User: The target is a Tox-PL domain-containing protein from Chitinophaga fulva.

Target sequence: MEKGRAPSFLENYFGRKFTYNLTIDQIKGRVGKPGDLGIVISIRGGGSAHVFNIYNNRGIIQFLDAQTGKVANLKDNYKVFGLLRTN

Starting nanobody, numbered sequentially: QVQLVESGGGLVQAGGSLRLSCAASGSTLSNYIVGWYRQAPGKQRELVATILANNLTSYADSVKGRFTISRDNAKNTVYLQMNSLKPEDTAVYYCRHLQLRGDDASSYWGQGTQVTVSS

Predicted starting complex, target first:
């Protein structure tokens, strides 16, 4: 078992880097084709992070909770967003 | 502690099929990302297939259309169905579970299973 911070482990897992300082609209624009999939990391003012999936489901963009797969509720207290495309 | 055991590797002729299994023991607390990597001799380990908790999948271009990742939650097992195998698919295949809790992550690797595709 290896332990560490979620952003670096996700980058290591996929072999790709997060792009930070994106708005939600910019993130949606980066998954504009049906089937586009990615990971959104949301960072609070205290440095803690939450991870969501973003999926373009036949033109409808969904944010999904990374653990349950259910529709995620993005809270307004997040300060920074990052995107890692997985496909 | 979670342990991952791969099985299903072996020798197969080009054009053939194999199904790899990755069985988890010791109870996984959560399944965020499960995937298969492969490593040929002298090459970097590469991600070939991923399945998310909501069963969305992604594949490397080199295997798209030939490989299918799936999960059977009742058996706590993830599969890689490999069809139309080619000699370049020869590698050790590893499964990996990545668990996320807030901003922390844990990663688990299997021991690997050899797949050899002869021409």
């Amino acid at each position: 078992m290896e332990k560490g911070r979620a952003p670096s482990f996700l980058e290591n897992y996929f072999g790709r880097k997060f792009t930070y300082n994106l708005t939600i609209d910019q993130i949606k624009g980066r998954v504009g084709k049906p089937g586009d999939l990615g990971i959104v990391i949301s960072i609070r003012g205290g440095g803690s992070a939450h991870v969501f999936n973003i999926y373009n489901n036949r033109g409808i963009i969904q944010f999904l909770d990374a653990q349950t797969g259910k529709v995620a509720n993005l809270k307004d207290n997040y300060k920074v967003f990052g995107l890692l495309r997985t496909n | 502690q979670v342990q991952l055991v791969e099985s299903g590797g072996g020798l197969v002729q080009a054009g053939g099929s194999l199904r790899l299994s990755c069985a988890a023991s010791g109870s996984t607390l959560s399944n965020y990302i499960v995937g298969w990597y492969r490593q040929a001799p002298g090459k970097q380990r590469e991600l070939v297939a991923t399945i998310l908790a909501n069963n969305l999948t992604s594949y490397a271009d080199s295997v798209k259309g030939r490989f299918t990742i799936s999960r059977d939650n009742a058996k706590n097992t993830v599969y890689l169905q490999m069809n139309s195998l080619k000699p370049e698919d020869t590698a050790v295949y590893y499964c990996r579970h990545l668990q996320l809790r807030g901003d922390d992550a844990s990663s688990y690797w299997g021991q690997g299973t050899q797949v050899t595709v002869s021409s």

Advisor: All structures and outcomes here are predicted rather than measured.

User: What do the nanobody mutations L56->I and T57->S in CDR2 do?

Advisor: L56 rests against target L37 and Y55, while T57 grazes L37. The pair scores below the starting design. Both new residues keep those contacts, but binder L52 loses its packing against L37, suggesting a disturbed local fit.

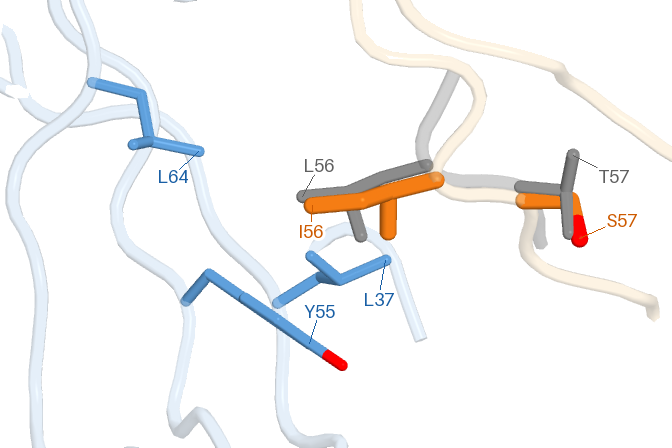
L56->I and T57->S near target L37, Y55 and L64, with old side chains gray, new ones orange and target residues blue. Dashes in these pictures mark polar contacts in a single prediction; only those that persist from model to model count as bonds in the text.

User: And L52->V, in the same loop?

Advisor: L52 lies against target L37. This step scores far below the start and yields no reliable pose. Valine may be too short for the space.

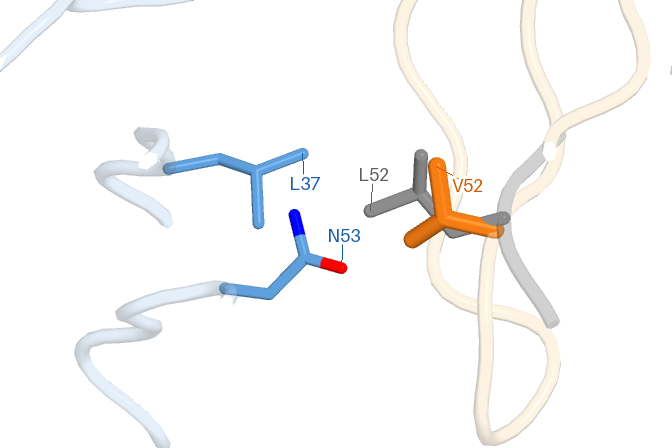
L52->V beside target L37 and N53.

User: What about G102->M in CDR3?

Advisor: G102 only brushes target A6 and A49. Methionine scores far below the start, and the nanobody cannot be placed with confidence. The loop may need glycine's flexibility or small size.

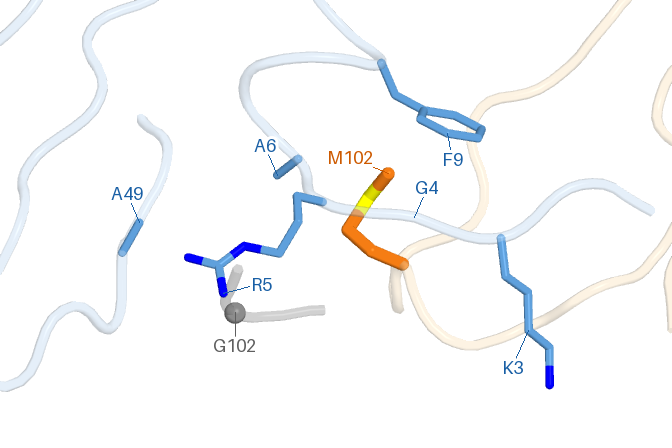
G102->M laid onto the earlier pose, near target K3 to A6, F9 and A49.

User: How does R96->L fare?

Advisor: In CDR3, R96 forms a salt bridge with target E2, hydrogen-bonds to N12 and leans on Y13. The variant scores far below the start. No dependable pose emerges, plausibly because leucine can make neither polar interaction.

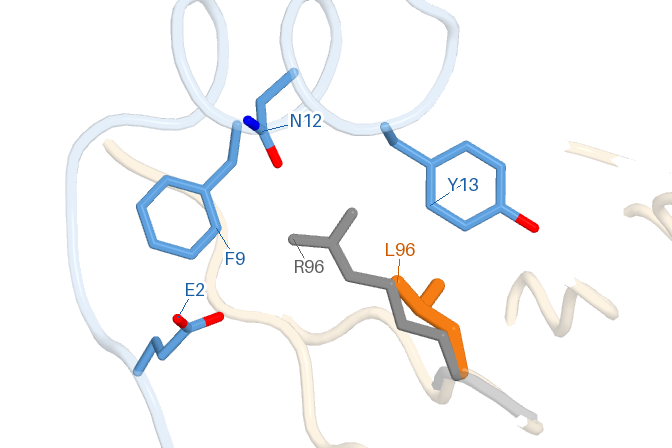
R96->L laid onto the earlier pose, near target E2, F9, N12 and Y13.

User: What happens with Y32->P and S107->D?

Advisor: Y32 in CDR1 has no stable target contact. S107 in CDR3 pairs backbones with target E2, makes another hydrogen bond to it and touches F9. The combination scores above the start and becomes the best design so far.

P32 makes no stable contact either. D107 keeps the backbone bond and packs against E2 and F9, but brings like charges together, and E2 loses its bonds to binder R96 and W109. These contacts do not explain the gain, and neither mutation can be credited alone.

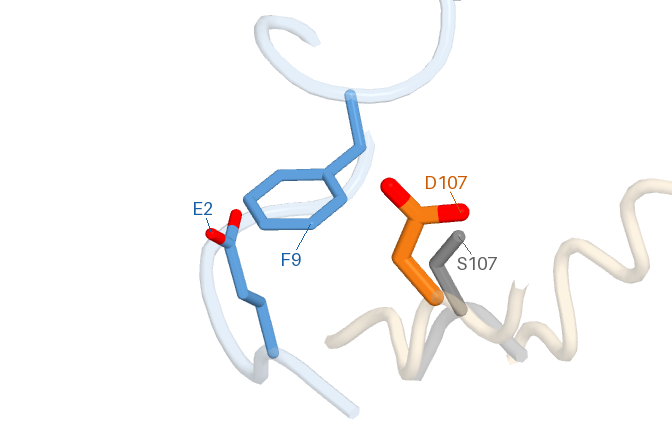
S107->D beside target E2 and F9.

User: Building on that, what about T50->Y with L56->V?

Advisor: T50 in CDR2 hydrogen-bonds to target Y13 and nestles against Y13 and F14, while L56 touches target L37 and Y55. The result scores below the best design so far. V56 keeps its partners, whereas Y50 meets target F14 and L37 and bonds to T86, leaving Y13. The new bonds may not repay that loss.

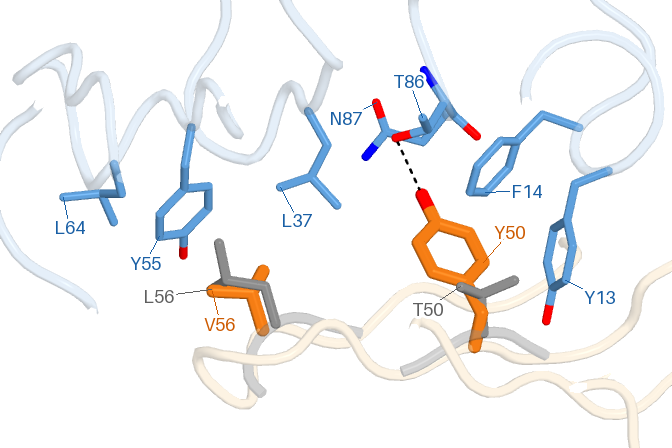
T50->Y and L56->V among target Y13, F14, L37, Y55 and T86.

User: And A105->G with D107->S?

Advisor: In CDR3, A105 pairs backbones with target G4 and touches A6 and F9, while D107 pairs with target E2. This scores far below the best design so far, with no trustworthy pose. Since the start tolerates S107, glycine may be loosening the paired stretch, though its effect is not isolated.

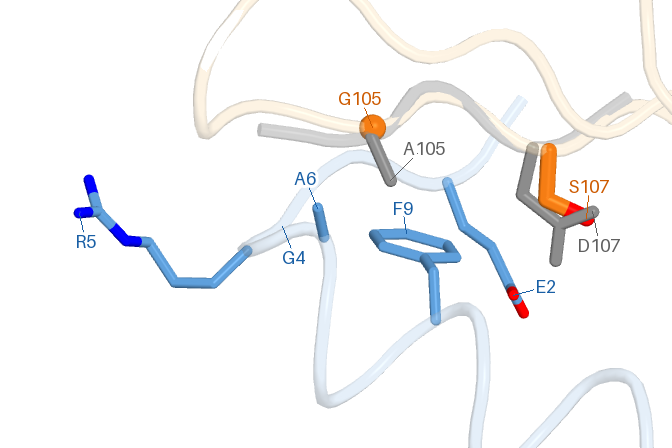
A105->G and D107->S along target E2, G4, A6 and F9.

User: What do G35->M and R96->T do together?

Advisor: G35 in CDR1 bonds through its backbone to target Y13, and R96 contacts target N12 and Y13. Together the mutations score far below the best design so far. M35 presses on Y13 and F14 and T96 bonds to Y13, but binder I33, V34 and L47 lose their Y13 contacts. Methionine may crowd the tyrosine's pocket, and the missing N12 bond may also matter.

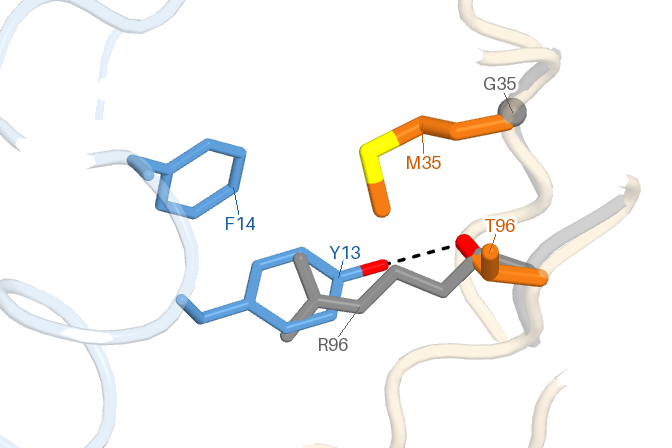
G35->M and R96->T near target Y13 and F14, with the old binder laid onto the new pose.

User: What about R96->I alone?

Advisor: The arginine bonds to target N12 and rests on Y13. Isoleucine scores below the best design so far. It still touches Y13 but cannot bond to N12, suggesting that hydrophobic contact alone is insufficient here.

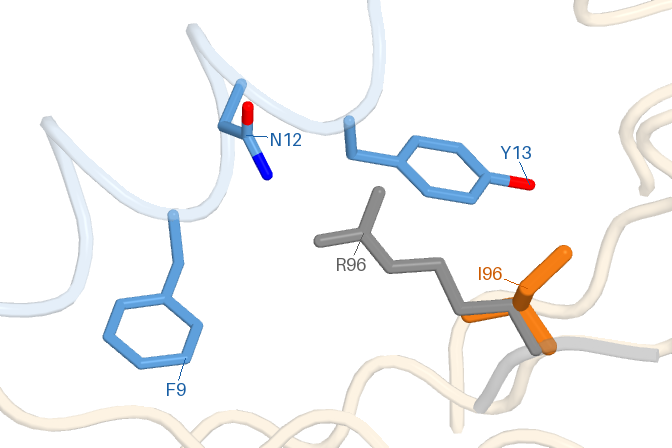
R96->I beside target F9, N12 and Y13.

User: And D103->S in CDR3?

Advisor: D103 pairs backbones with target A6 and touches A49. Serine scores about level with the best design so far and is not kept. Both contacts persist, so the negative charge seems dispensable.

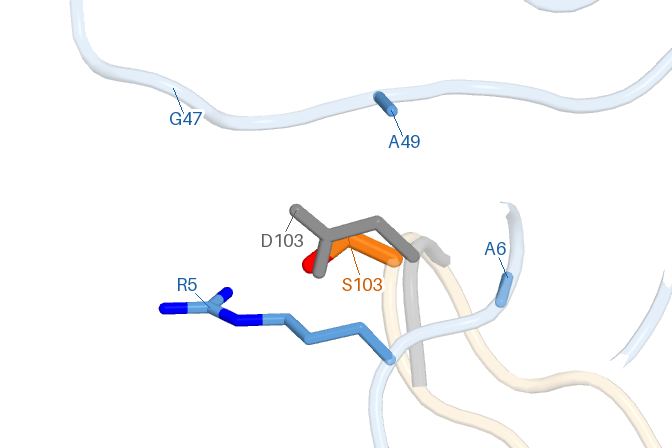
D103->S near target R5, A6, G47 and A49.

User: How do A105->R and S106->D fare?

Advisor: A105 sits against target G4, A6 and F9, while S106 skims target E2 and K3. The pair scores far below the best design so far and has no reliable placement. Arginine may be too bulky for alanine's niche, although the aspartate could contribute.

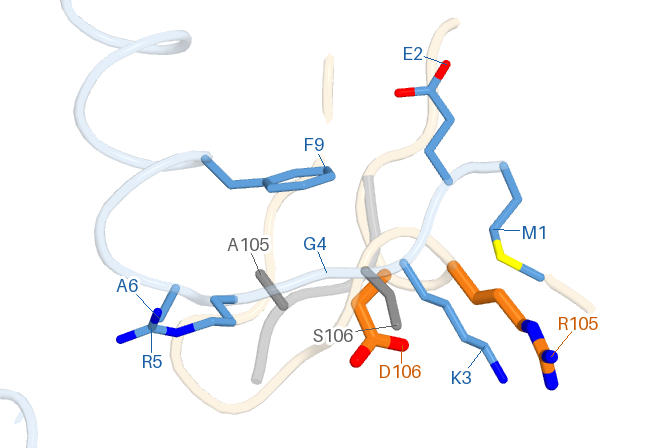
A105->R and S106->D laid onto the earlier pose, along target M1 to A6 and F9.

User: What about D107->A with Y108->V?

Advisor: D107 contacts target E2 and F9, and Y108 lies on target M1. This variant scores far below the best design so far. The backbone bond to E2 and the F9 and M1 contacts survive, while binder T50 loses its packing on target Y13. The contacts hardly explain so large a drop.

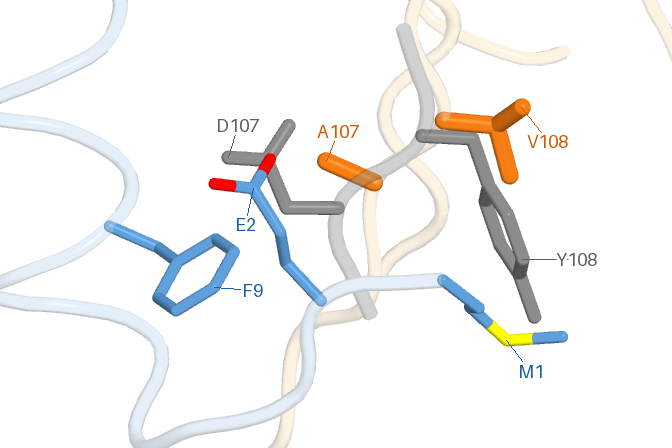
D107->A and Y108->V beside target M1, E2 and F9.

User: And N54->F with D103->L?

Advisor: N54 in CDR2 touches target L64 and G69, while D103 meets target A6 and A49. The pair scores above the best design so far, and both mutations carry forward. F54 adds contacts with target D65 and A66. L103 keeps the backbone bond and adds target R5, P7 and I41. Broader nonpolar packing probably outweighs a lost bond between binder L100 and target Q67, but each mutation's share is unknown.

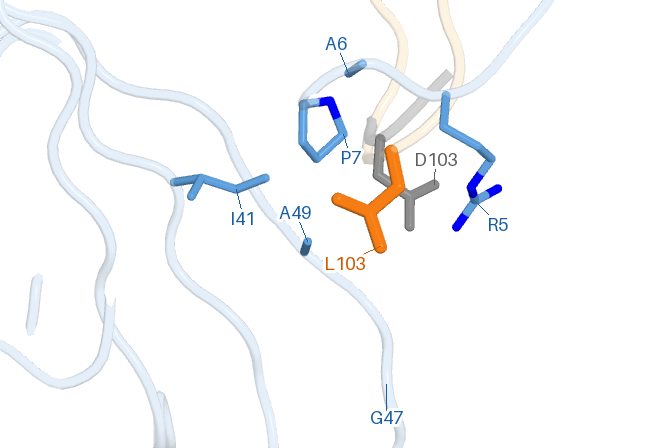
D103->L among target R5, A6, P7, I41 and A49.

User: From there, what does L52->M do?

Advisor: L52 now only grazes target F14, N53 and T86. Methionine scores above the best design so far and is kept. It brushes the same residues plus L37, and binder L56 gains contact with target N53. A longer, flexible chain may settle better here, consistent with the shorter valine's poor showing.

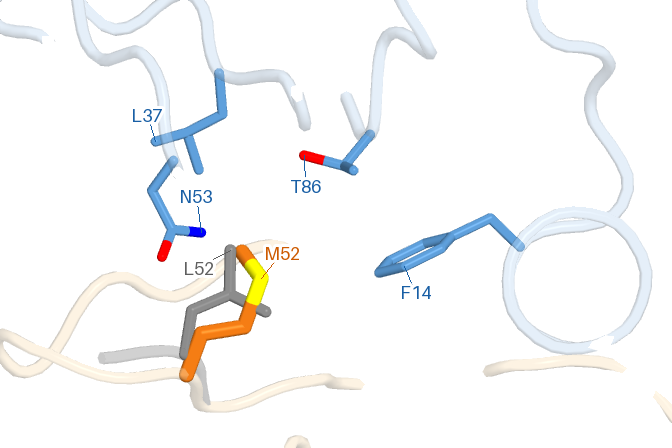
L52->M near target F14, L37, N53 and T86.

User: What about T57->L and Y108->L?

Advisor: T57 skims target L37, and Y108 rests on target M1. The variant scores roughly even with the best design so far, which stays unchanged. Both leucines preserve those contacts, suggesting that position 108 needs no aromatic ring.

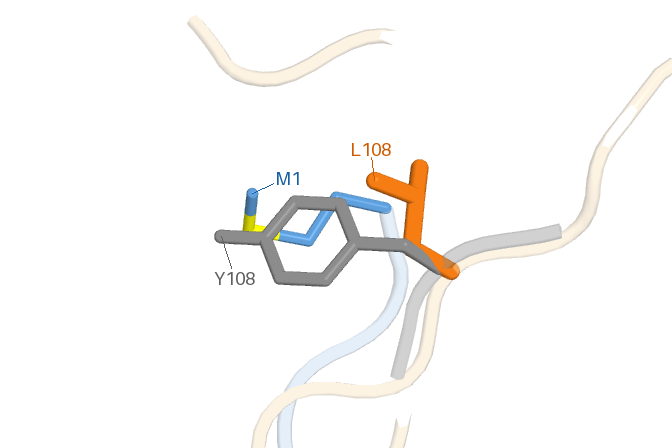
Y108->L beside target M1.

User: And G35->L with T57->I?

Advisor: G35 bonds through its backbone to target Y13, and T57 lightly touches target L37. This step scores far below the best design so far. I57 changes little, but L35 meets Y13 as binder I33, V34 and L47 lose it. As with methionine, a side chain here seems to push the tyrosine out of place.

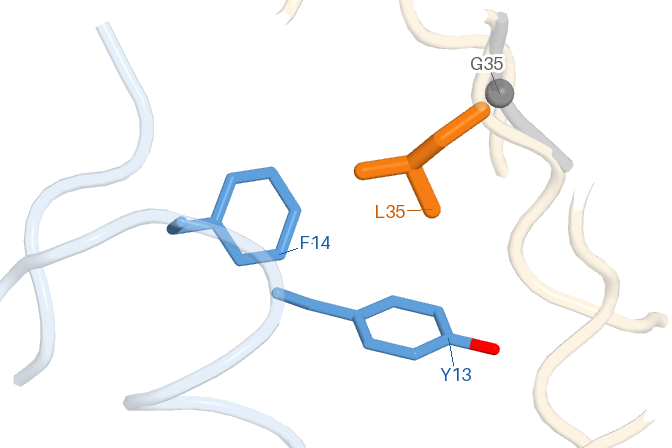
G35->L beside target Y13 and F14.

User: How do F54->N and S106->R fare?

Advisor: F54 covers target L64, D65, A66 and G69, while S106 brushes target E2 and K3. These mutations score below the best design so far. N54 retains only G69, and R106 puts its positive charge against K3. Lost packing and repulsion could both contribute.

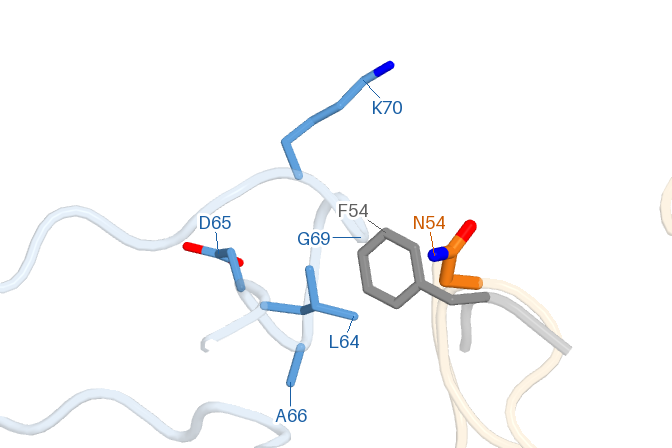
F54->N near target L64, D65, A66, G69 and K70.

User: What about L56->M with R96->S?

Advisor: L56 touches target L37, N53 and Y55, and R96 engages target N12 and Y13. The result scores far below the best design so far. M56 keeps its partners. S96 contacts Y13 but not N12, and Y13 loses its packing with binder L47 and its bonds to V34 and T50. Removing arginine is the likelier cause.

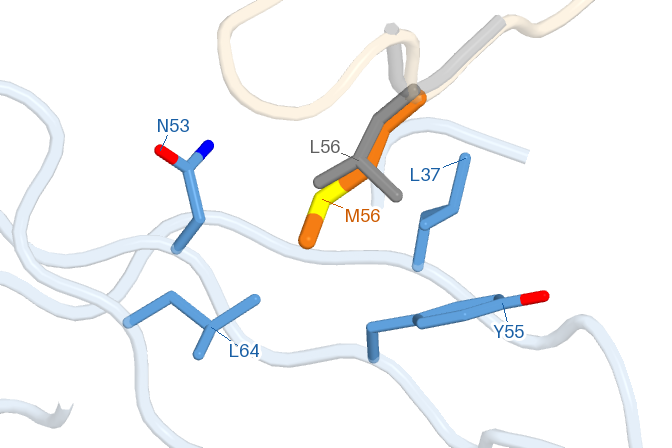
L56->M among target L37, N53, Y55 and L64.

User: Which design comes out best overall?

Advisor: The one carrying Y32->P, L52->M, N54->F, D103->L and S107->D scores far above the start, with a confidently predicted interface.

Its sequence: QVQLVESGGGLVQAGGSLRLSCAASGSTLSNPIVGWYRQAPGKQRELVATIMAFNLTSYADSVKGRFTISRDNAKNTVYLQMNSLKPEDTAVYYCRHLQLRGLDASDYWGQGTQVTVSS

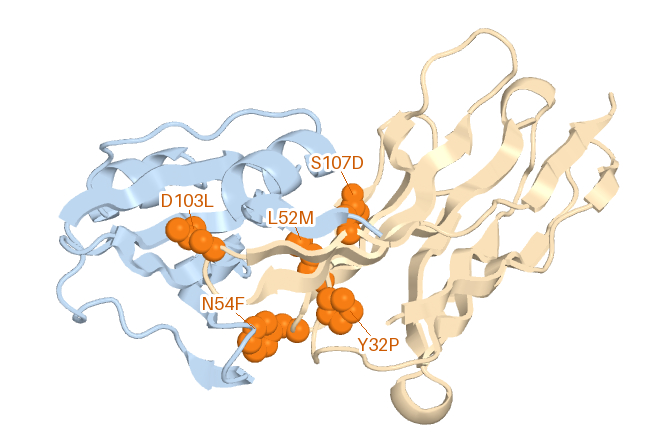
The final complex, with the target pale blue, the binder pale orange and side chains that differ from the start as orange spheres.

User: What does this target want from a binder?

Advisor: The predictions favor a pocket around target Y13, built from binder I33, V34, G35, Y37, L47, T50, R96 and L98. Glycine at 35 appears to leave room for the ring, threonine at 50 bonds to it, and arginine at 96 reaches target N12.

They also favor a CDR3 whose backbone at 103, 105 and 107 pairs with target A6, G4 and E2. The preferred designs keep glycine at 102 and small alanine at 105, and carry aspartate at 107 alongside proline at 32, for reasons the contacts leave unclear. Around these anchors, the predictions prefer hydrophobic side chains: methionine at 52, phenylalanine at 54 and leucine at 56 and 103.

They argue against replacing R96, shortening residue 52 or enlarging residue 102. On evidence from paired mutations, they also disfavor bulk at 35, 50 or 105 and charge at 106.